Biochemist: The target is a DUF433 domain-containing protein from Cyanophyceae, and the binder is a nanobody. The surface it covers is mostly helical: greasy and aromatic side chains sit beside glutamines and asparagines, with an acidic stretch at one edge. These are the two starting chains, each numbered straight through from its first residue.

Target: MNAKLVNSLVQIIESLTPEEQSLLFERLHNNTIQVTPGVCGGQPRIRNTRIPVWTLVAFRQQGADDEELLRNYPTLNPADLSATWLYYEQHREECDRVIASLNEDRDD

Starting nanobody: QVQLQESGGGLVQPGGSLRLSCAASGTTLKKHIVGWYRQAPGKERELVASILSGNRTQYAESVEGRFTISRDNVKNTLYLQMNSLKPEDTAMYYCRDFRSKSWGQGTQVTVSS

This is the structural model for those sequences.
Amino acid sequence: MNAKLVNSLVQIIESLTPEEQSLLFERLHNNTIQVTPGVCGGQPRIRNTRIPVWTLVAFRQQGADDEELLRNYPTLNPADLSATWLYYEQHREECDRVIASLNEDRDD
Amino acid sequence: QVQLQESGGGLVQPGGSLRLSCAASGTTLKKHIVGWYRQAPGKERELVASILSGNRTQYAESVEGRFTISRDNVKNTLYLQMNSLKPEDTAMYYCRDFRSKSWGQGTQVTVSS
Repeated sequence: MNAKLVNSLVQIIESLTPEEQSLLFERLHNNTIQVTPGVCGGQPRIRNTRIPVWTLVAFRQQGADDEELLRNYPTLNPADLSATWLYYEQHREECDRVIASLNEDRDD
Repeated sequence: QVQLQESGGGLVQPGGSLRLSCAASGTTLKKHIVGWYRQAPGKERELVASILSGNRTQYAESVEGRFTISRDNVKNTLYLQMNSLKPEDTAMYYCRDFRSKSWGQGTQVTVSS
């Protein structure tokens, strides 16, 4: 753990204007959630992985917590999950529609 | 009361095959996210395969192409077909139903010559 580096980053971030902080967080989130035609069917995914956002949301809706998800997907880190939950909140209706349609498309 | 019971483990030679079963009672597995985990001695339990929403399947990289997860909703049973078994597949295998947060008691798979 390099606490001096972390403290320095905090000081830099705190010196930014509110507009610059918003831009920083927007760019960090854009780097975490990727949408690429032909990858995961064009669904949002985590960074350069093949793990779709909607898959993680579906696990959480069925009771998985962050620690279990990180264990099940060792390529993910806690910031990836934070970005996923934020992306879900920003796209809730789309995500809920997609998850519901997957359940409806499967009749016994 | 939810119960999951695994079966089908055993001793097998490298390259062999086994089919694990997990019978569920007290809940239905239909539309649940379900999966198989394994735990080798001295290691953490790891997810091996899962069935997701829309019956999509996922596999750990170490087993992709060799293992197949499936579910029979009529029998309320989860399966794991394991082909081309390797010594590193030796572990206790557990099924899990995420919705009910239930685990089975496990079935041992041992791959050795």

Structural biologist: Everything we say about structure and binding comes from computation; none of it has been tested at the bench. The starting nanobody itself has no pose the prediction can be trusted on, so at first we can't say what its residues touch.

Biochemist: Then begin in CDR1 with I33N, which swaps a greasy side chain for a polar amide. What did Ile33 touch, and how does the variant fare?

Structural biologist: Ile33 has no reliable contacts to report. The variant shows a predicted loss, so the starting design remains the incumbent. Asn33 can't be placed reliably either, so the contacts offer no explanation.

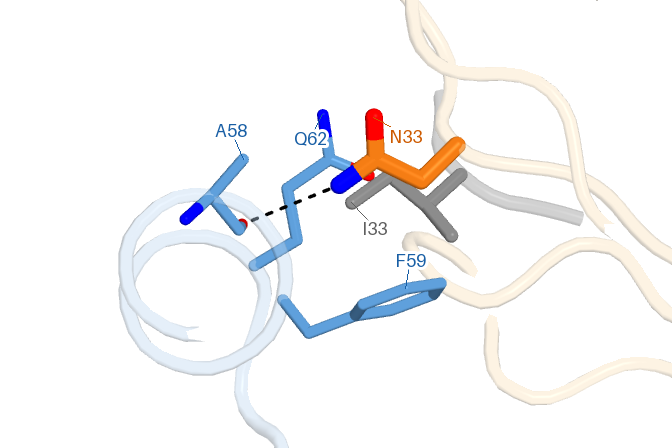
Close-up of I33N, with the old side chain in gray, the new one in orange and target residues Ala58, Phe59 and Gln62 in blue. Dashes in these pictures mark polar contacts in a single prediction; a bond that most other predictions lack is treated as absent in the text.

Biochemist: Next is a pair, K31N/F98I. One mutation is in CDR1, replacing a positive charge with a small amide; the other is in CDR3, replacing an aromatic ring with a branched aliphatic chain.

Structural biologist: Neither old residue has a dependable contact. The pair brings a large predicted gain and becomes the incumbent. The nanobody now has a defined modelled pose: the backbone of Asn31 hydrogen-bonds to the target's Gln62 while the residue lies against Asn103, and Ile98 nestles against Phe59, Gln62 and Ala64. A greasy side chain plausibly suits that patch, but the two mutations came together, so neither can claim the credit.

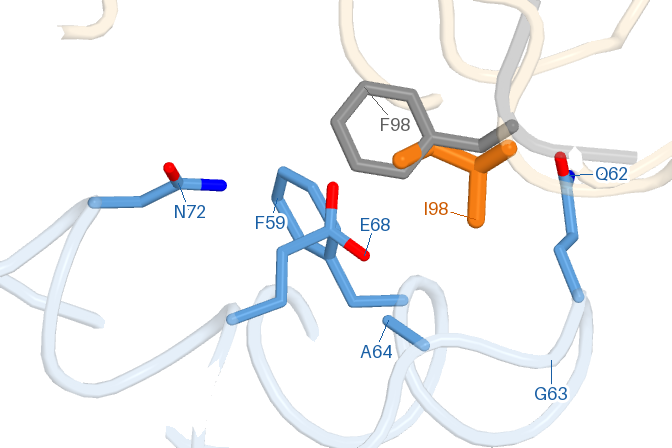
Close-up of F98I, with target residues Phe59, Gln62, Gly63, Ala64, Glu68 and Asn72.

Biochemist: Stay in CDR3 with I98L/R99L. Ile98 has the contacts you just described, and Arg99 beside it lies along Gln62. Leucine is as greasy as isoleucine but branches differently, and at 99 it removes a charge.

Structural biologist: The prediction is a large loss, and the incumbent stays. Neither leucine has a reliable placement, so the contacts that defined this loop are no longer there to compare. Ile98 may depend on its shape as well as its greasiness, but the pair doesn't show which leucine does the harm.

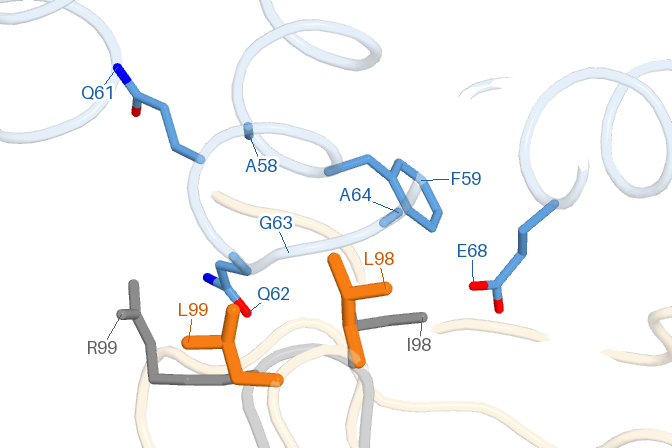
Close-up of I98L/R99L, the variant laid onto the earlier design's pose, with target residues Ala58, Phe59, Gln61, Gln62, Gly63, Ala64 and Glu68.

Biochemist: Now CDR2, and S53G. Ser53 rests against Leu102 of the target, and glycine gives up the side chain altogether.

Structural biologist: This one is a plain predicted gain, and S53G joins the incumbent. Curiously, Gly53 makes less contact than serine did, only grazing Leu102 and Asn103. The contacts don't explain the improvement.

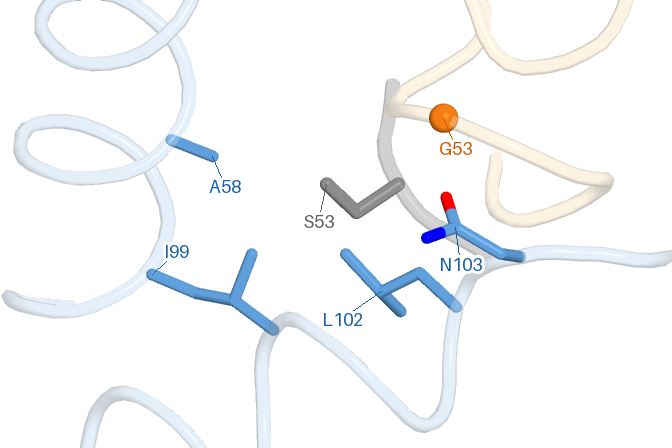
Close-up of S53G, with target residues Ala58, Ile99, Leu102 and Asn103.

Biochemist: One position back is L52F. Leu52 sits against Thr55 and Phe59, so this mutation puts an aromatic ring where an aliphatic chain was.

Structural biologist: Again a plain predicted gain, and Phe52 is carried forward. It keeps Thr55 and Phe59 and adds Trp54 and Ala58. Elsewhere, the binder's Gln58 loses a hydrogen bond to the target's Tyr73. The likely reason for the net benefit is that the larger ring covers more of this greasy helix.

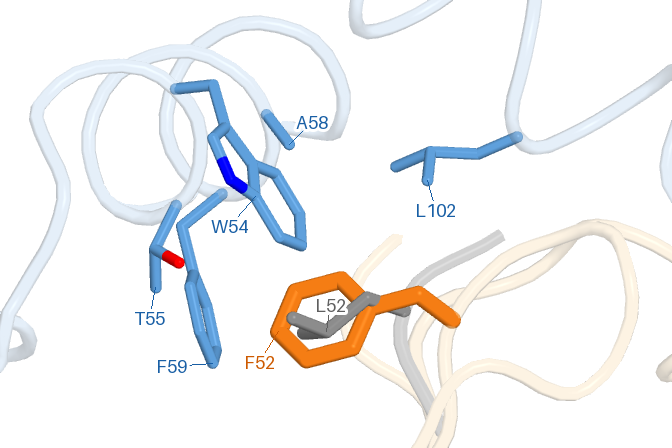
Close-up of L52F, with target residues Trp54, Thr55, Ala58, Phe59 and Leu102.

Biochemist: Another pair: G54S/R96V. Gly54, in CDR2, shares a backbone-to-backbone hydrogen bond with Leu102. Arg96, in CDR3, forms a salt bridge with Glu68. Serine is a small addition; valine takes away the charge.

Structural biologist: A large predicted loss, so the incumbent is unchanged. Neither new residue can be placed with confidence. Valine can't form a salt bridge with Glu68, which may be part of the cost, but the share due to Ser54 is unknown.

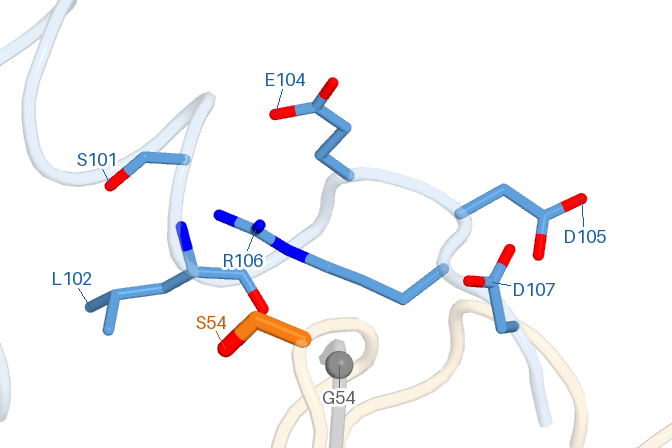
Close-up of G54S, with target residues Ser101, Leu102, Glu104, Asp105, Arg106 and Asp107.

Biochemist: What about R56Q, also in CDR2? Arg56 lies against Leu102 and forms a salt bridge with Asp105. Glutamine is still polar but carries no charge.

Structural biologist: It gives a plain predicted loss and isn't adopted. Gln56 still covers Leu102, and the binder's Gln58 picks up a hydrogen bond to Tyr73. What disappears is the salt bridge to Asp105, and that is the probable reason: an uncharged side chain can't replace it.

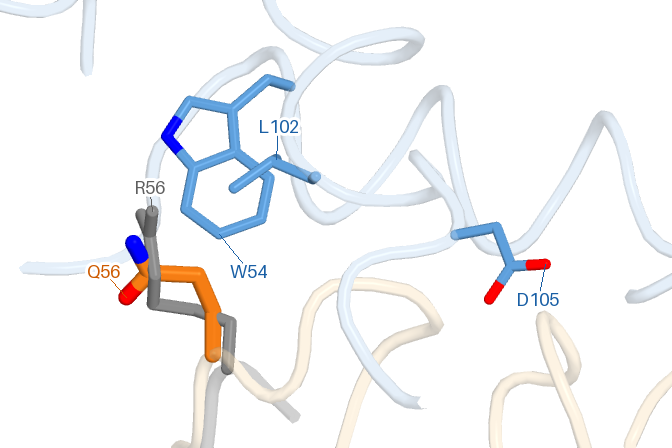
Close-up of R56Q, with target residues Trp54, Leu102 and Asp105.

Biochemist: Back to 52, with F52T. Phe52 now covers Trp54, Thr55, Ala58 and Phe59, and threonine is much smaller and partly polar.

Structural biologist: The predicted loss is large, and Phe52 stays. Thr52 has no dependable position against the target. Threonine is probably too small and too polar to replace the ring on this greasy surface.

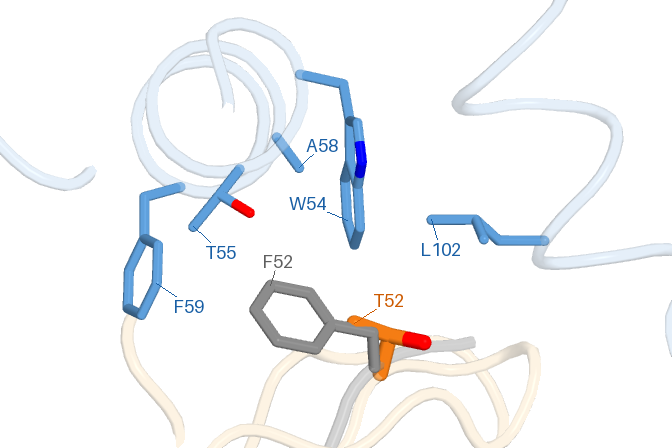
Close-up of F52T, the variant laid onto the earlier design's pose, with target residues Trp54, Thr55, Ala58, Phe59 and Leu102.

Biochemist: S50Q is at the start of CDR2. Ser50 only grazes Phe59, and glutamine reaches further.

Structural biologist: That is a plain predicted loss, and the incumbent holds. Yet on paper the contacts improve: Gln50 rests fully against Phe59, and Gln58 gains a hydrogen bond to Tyr73. So the contacts don't explain the result. One possibility is that a long polar side chain pays a price for sitting against an aromatic ring.

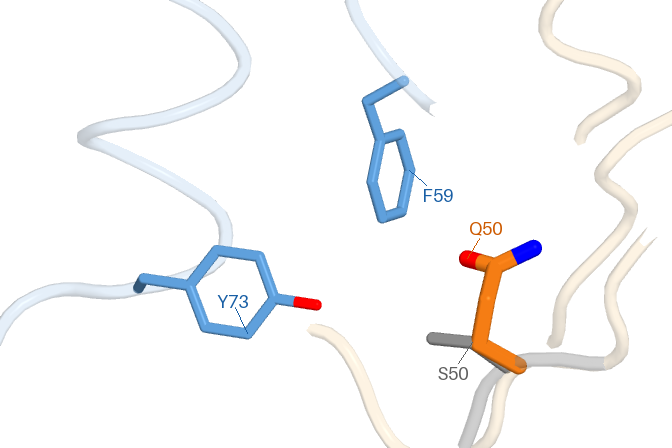
Close-up of S50Q, with target residues Phe59 and Tyr73.

Biochemist: G54R tests position 54 on its own. The glycine has its backbone pairing with Leu102; arginine brings bulk and a positive charge close to the target's acidic stretch.

Structural biologist: The outcome is a plain predicted loss, and Gly54 is kept. Arg54 does find an acidic residue: it lies against Glu104, and its backbone hydrogen-bonds there. Lys30 and Asn31 also turn to Glu104. But the pairing with Leu102 is gone, Phe52 leaves Thr55 and Phe59 for Ile99, and Gln58 loses its hydrogen bond to Thr55. The bulk of arginine may have shifted the loop, trading established contacts for new ones at the edge.

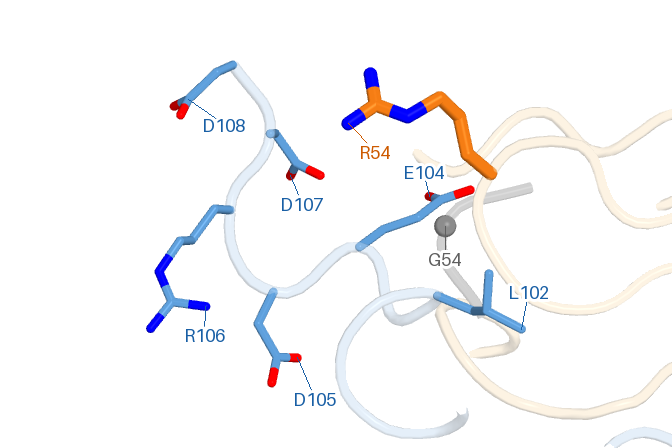
Close-up of G54R, with target residues Leu102, Glu104, Asp105, Arg106, Asp107 and Asp108.

Biochemist: Its neighbor next: N55G. Asn55 makes only slight contact with Arg106 and Asp107, and glycine removes its side chain.

Structural biologist: We see a plain predicted loss, so Asn55 remains. Gly55 just grazes Leu102, and Gln58 gains the hydrogen bond to Tyr73. With so little contact before or after, the interface doesn't say why asparagine is preferred.

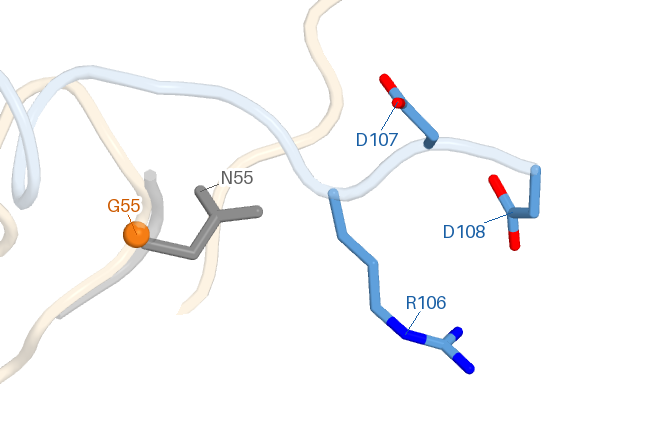
Close-up of N55G, with target residues Arg106, Asp107 and Asp108.

Biochemist: Position 33 can now be judged in a defined pose. Ile33 lies against Ala58, Phe59 and Gln62, and its backbone hydrogen-bonds to Gln62. I33M keeps the side chain greasy but makes it longer and unbranched.

Structural biologist: Even so, the predicted loss is large, and isoleucine stays. Met33 has no trustworthy placement. Greasiness alone seems not to be enough here; the compact, branched shape of isoleucine may matter too.

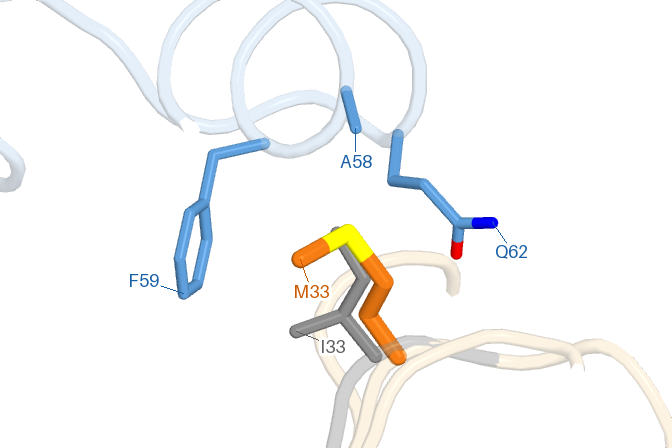
Close-up of I33M, with target residues Ala58, Phe59 and Gln62.

Biochemist: R99S looks at Arg99 without touching Ile98. The arginine lies along Gln62, and serine is short and uncharged.

Structural biologist: Practically no predicted change, and the incumbent is kept. Ser99 only skims Gln62. The arginine's contact there apparently contributes little. That makes Leu98 the likelier culprit in I98L/R99L, though R99L was never tried alone.

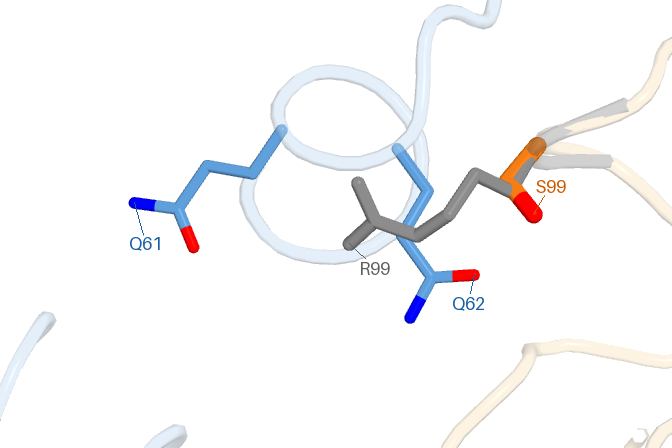
Close-up of R99S, with target residues Gln61 and Gln62.

Biochemist: And I98R? Ile98 sits against Phe59, Gln62 and Ala64, and an arginine there would have Glu68 nearby.

Structural biologist: The variant takes a large predicted loss and is dropped. Arg98 does form a salt bridge with Glu68 and rests on Gln62, but it gives up Phe59 and Ala64, and the whole nanobody adopts a different pose. A charged side chain probably suits this greasy patch poorly, and one salt bridge doesn't make up for it.

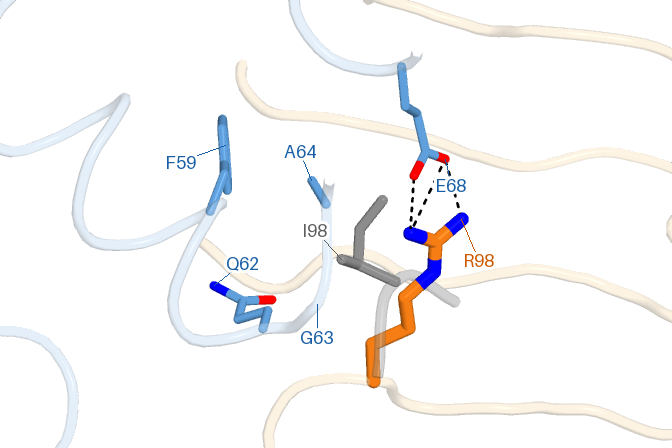
Close-up of I98R, with target residues Phe59, Gln62, Gly63, Ala64 and Glu68.

Biochemist: H32Y returns us to CDR1. His32 makes slight contact with Gln62; tyrosine is larger and still aromatic.

Structural biologist: Here too the predicted loss is large, and His32 stays. Tyr32 gains fuller contact with Gln62, but the binder's framework residue Tyr37 loses both its hydrogen bond to Asn72 and its packing there. The extra bulk may disturb the fit nearby, costing more than it brings.

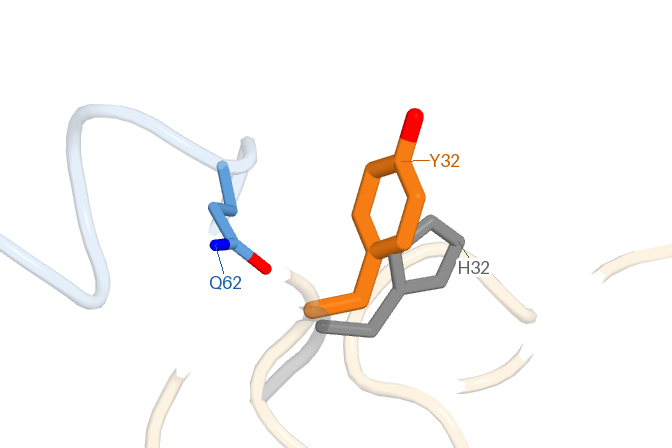
Close-up of H32Y, with target residue Gln62.

Biochemist: Then a pair at two greasy positions, I33Q/I98V. The contacts of Ile33 and Ile98 are as before. Glutamine is polar, while valine is isoleucine made slightly smaller.

Structural biologist: Another large predicted loss, with the incumbent unmoved. Most contacts survive: Gln33 keeps Phe59, Gln62 and the backbone hydrogen bond, losing only Ala58, and Val98 touches the same three residues as isoleucine. The polar glutamine is a reasonable suspect, but the pair doesn't separate the two effects.

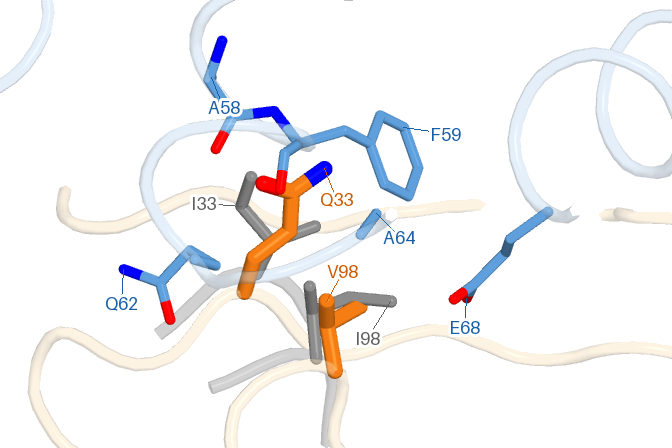
Close-up of I33Q/I98V, with target residues Ala58, Phe59, Gln62, Ala64 and Glu68.

Biochemist: N55V gives position 55 a greasy side chain. Asn55, remember, just skims Arg106 and Asp107.

Structural biologist: It suffers a large predicted loss, and asparagine is retained. Val55 does no more than graze Asp105. Meanwhile Phe52 gives up Trp54, Thr55 and Phe59 and turns to Ile99. A greasy side chain is a poor match for this charged edge, and losing Phe52's contacts probably adds to the damage.

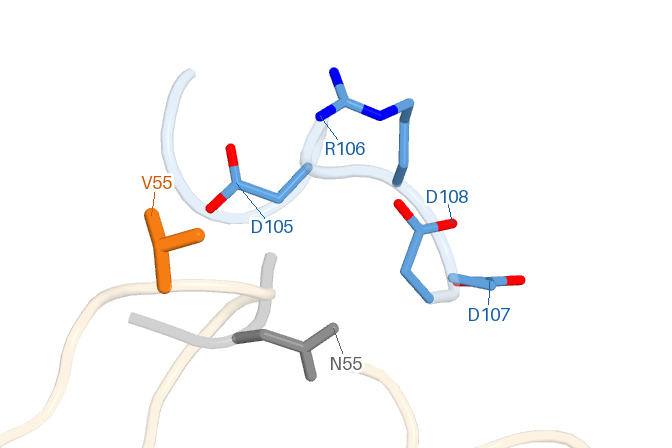
Close-up of N55V, with target residues Asp105, Arg106, Asp107 and Asp108.

Biochemist: K30R/R96K swaps one positive residue for another at both sites. Lys30, in CDR1, has no lasting contact with the target, while Arg96 holds its salt bridge to Glu68.

Structural biologist: The pair comes out as a plain predicted loss, so the incumbent stands. Arg30 gains a salt bridge with Asp107, but Lys96 only brushes Glu68. Weakening the Glu68 contact may outweigh the new one, though the two mutations weren't tested apart.

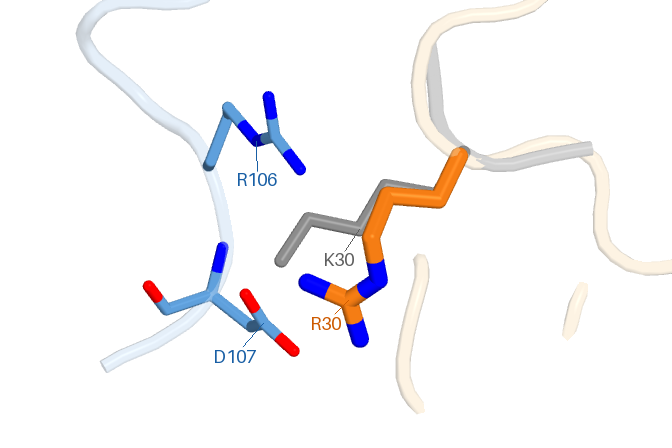
Close-up of K30R, with target residues Arg106 and Asp107.

Biochemist: So which design is the overall best?

Structural biologist: The one carrying K31N, L52F, S53G and F98I. It has a large predicted gain over the start and a confidently modelled interface.

Best design: QVQLQESGGGLVQPGGSLRLSCAASGTTLKNHIVGWYRQAPGKERELVASIFGGNRTQYAESVEGRFTISRDNVKNTLYLQMNSLKPEDTAMYYCRDIRSKSWGQGTQVTVSS

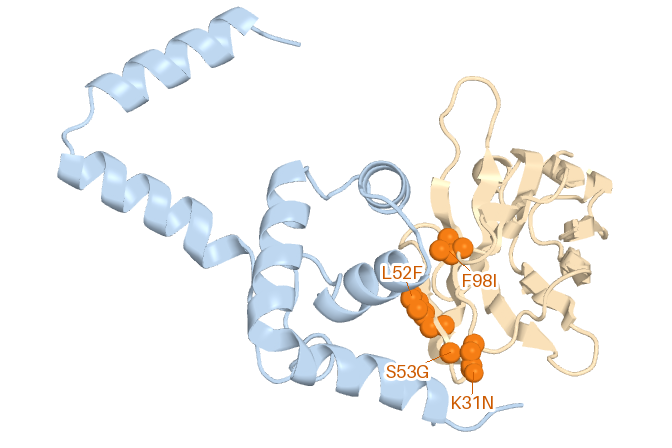
The whole final complex, with the target in pale blue, the binder in pale orange and the side chains that differ from the start as orange spheres.

Biochemist: What, then, does this target want from a binder?

Structural biologist: The predictions favor a greasy core over the helix around Trp54, Ala58 and Phe59. Position 52 wants a large aromatic: phenylalanine beats leucine, and threonine fails. Positions 33 and 98 favor isoleucine. Methionine at 33 and arginine at 98 are each costly alone; the evidence against glutamine at 33, and against leucine or valine at 98, comes from pairs and is less certain.

Biochemist: And around that core?

Structural biologist: Positive charge facing acidic residues. Arg56 pairs with Asp105, and losing that charge hurts. Arg96 pairs with Glu68; both changes there came in losing pairs, so its importance is likely but not isolated. In CDR2, glycine is favored at 53 and 54, and asparagine at 55, although the contacts explain 53 and 55 poorly. Position 99 is tolerant, at least of serine.

Biochemist: What should a designer avoid?

Structural biologist: Charge in the greasy patch at 98, bulk at 54, a greasy side chain at 55, and larger side chains at 32 and 50. Above all, avoid judging a mutation by its own new contacts: Tyr32, Gln50, Arg54 and Arg98 all gain some, and all are predicted to bind less well.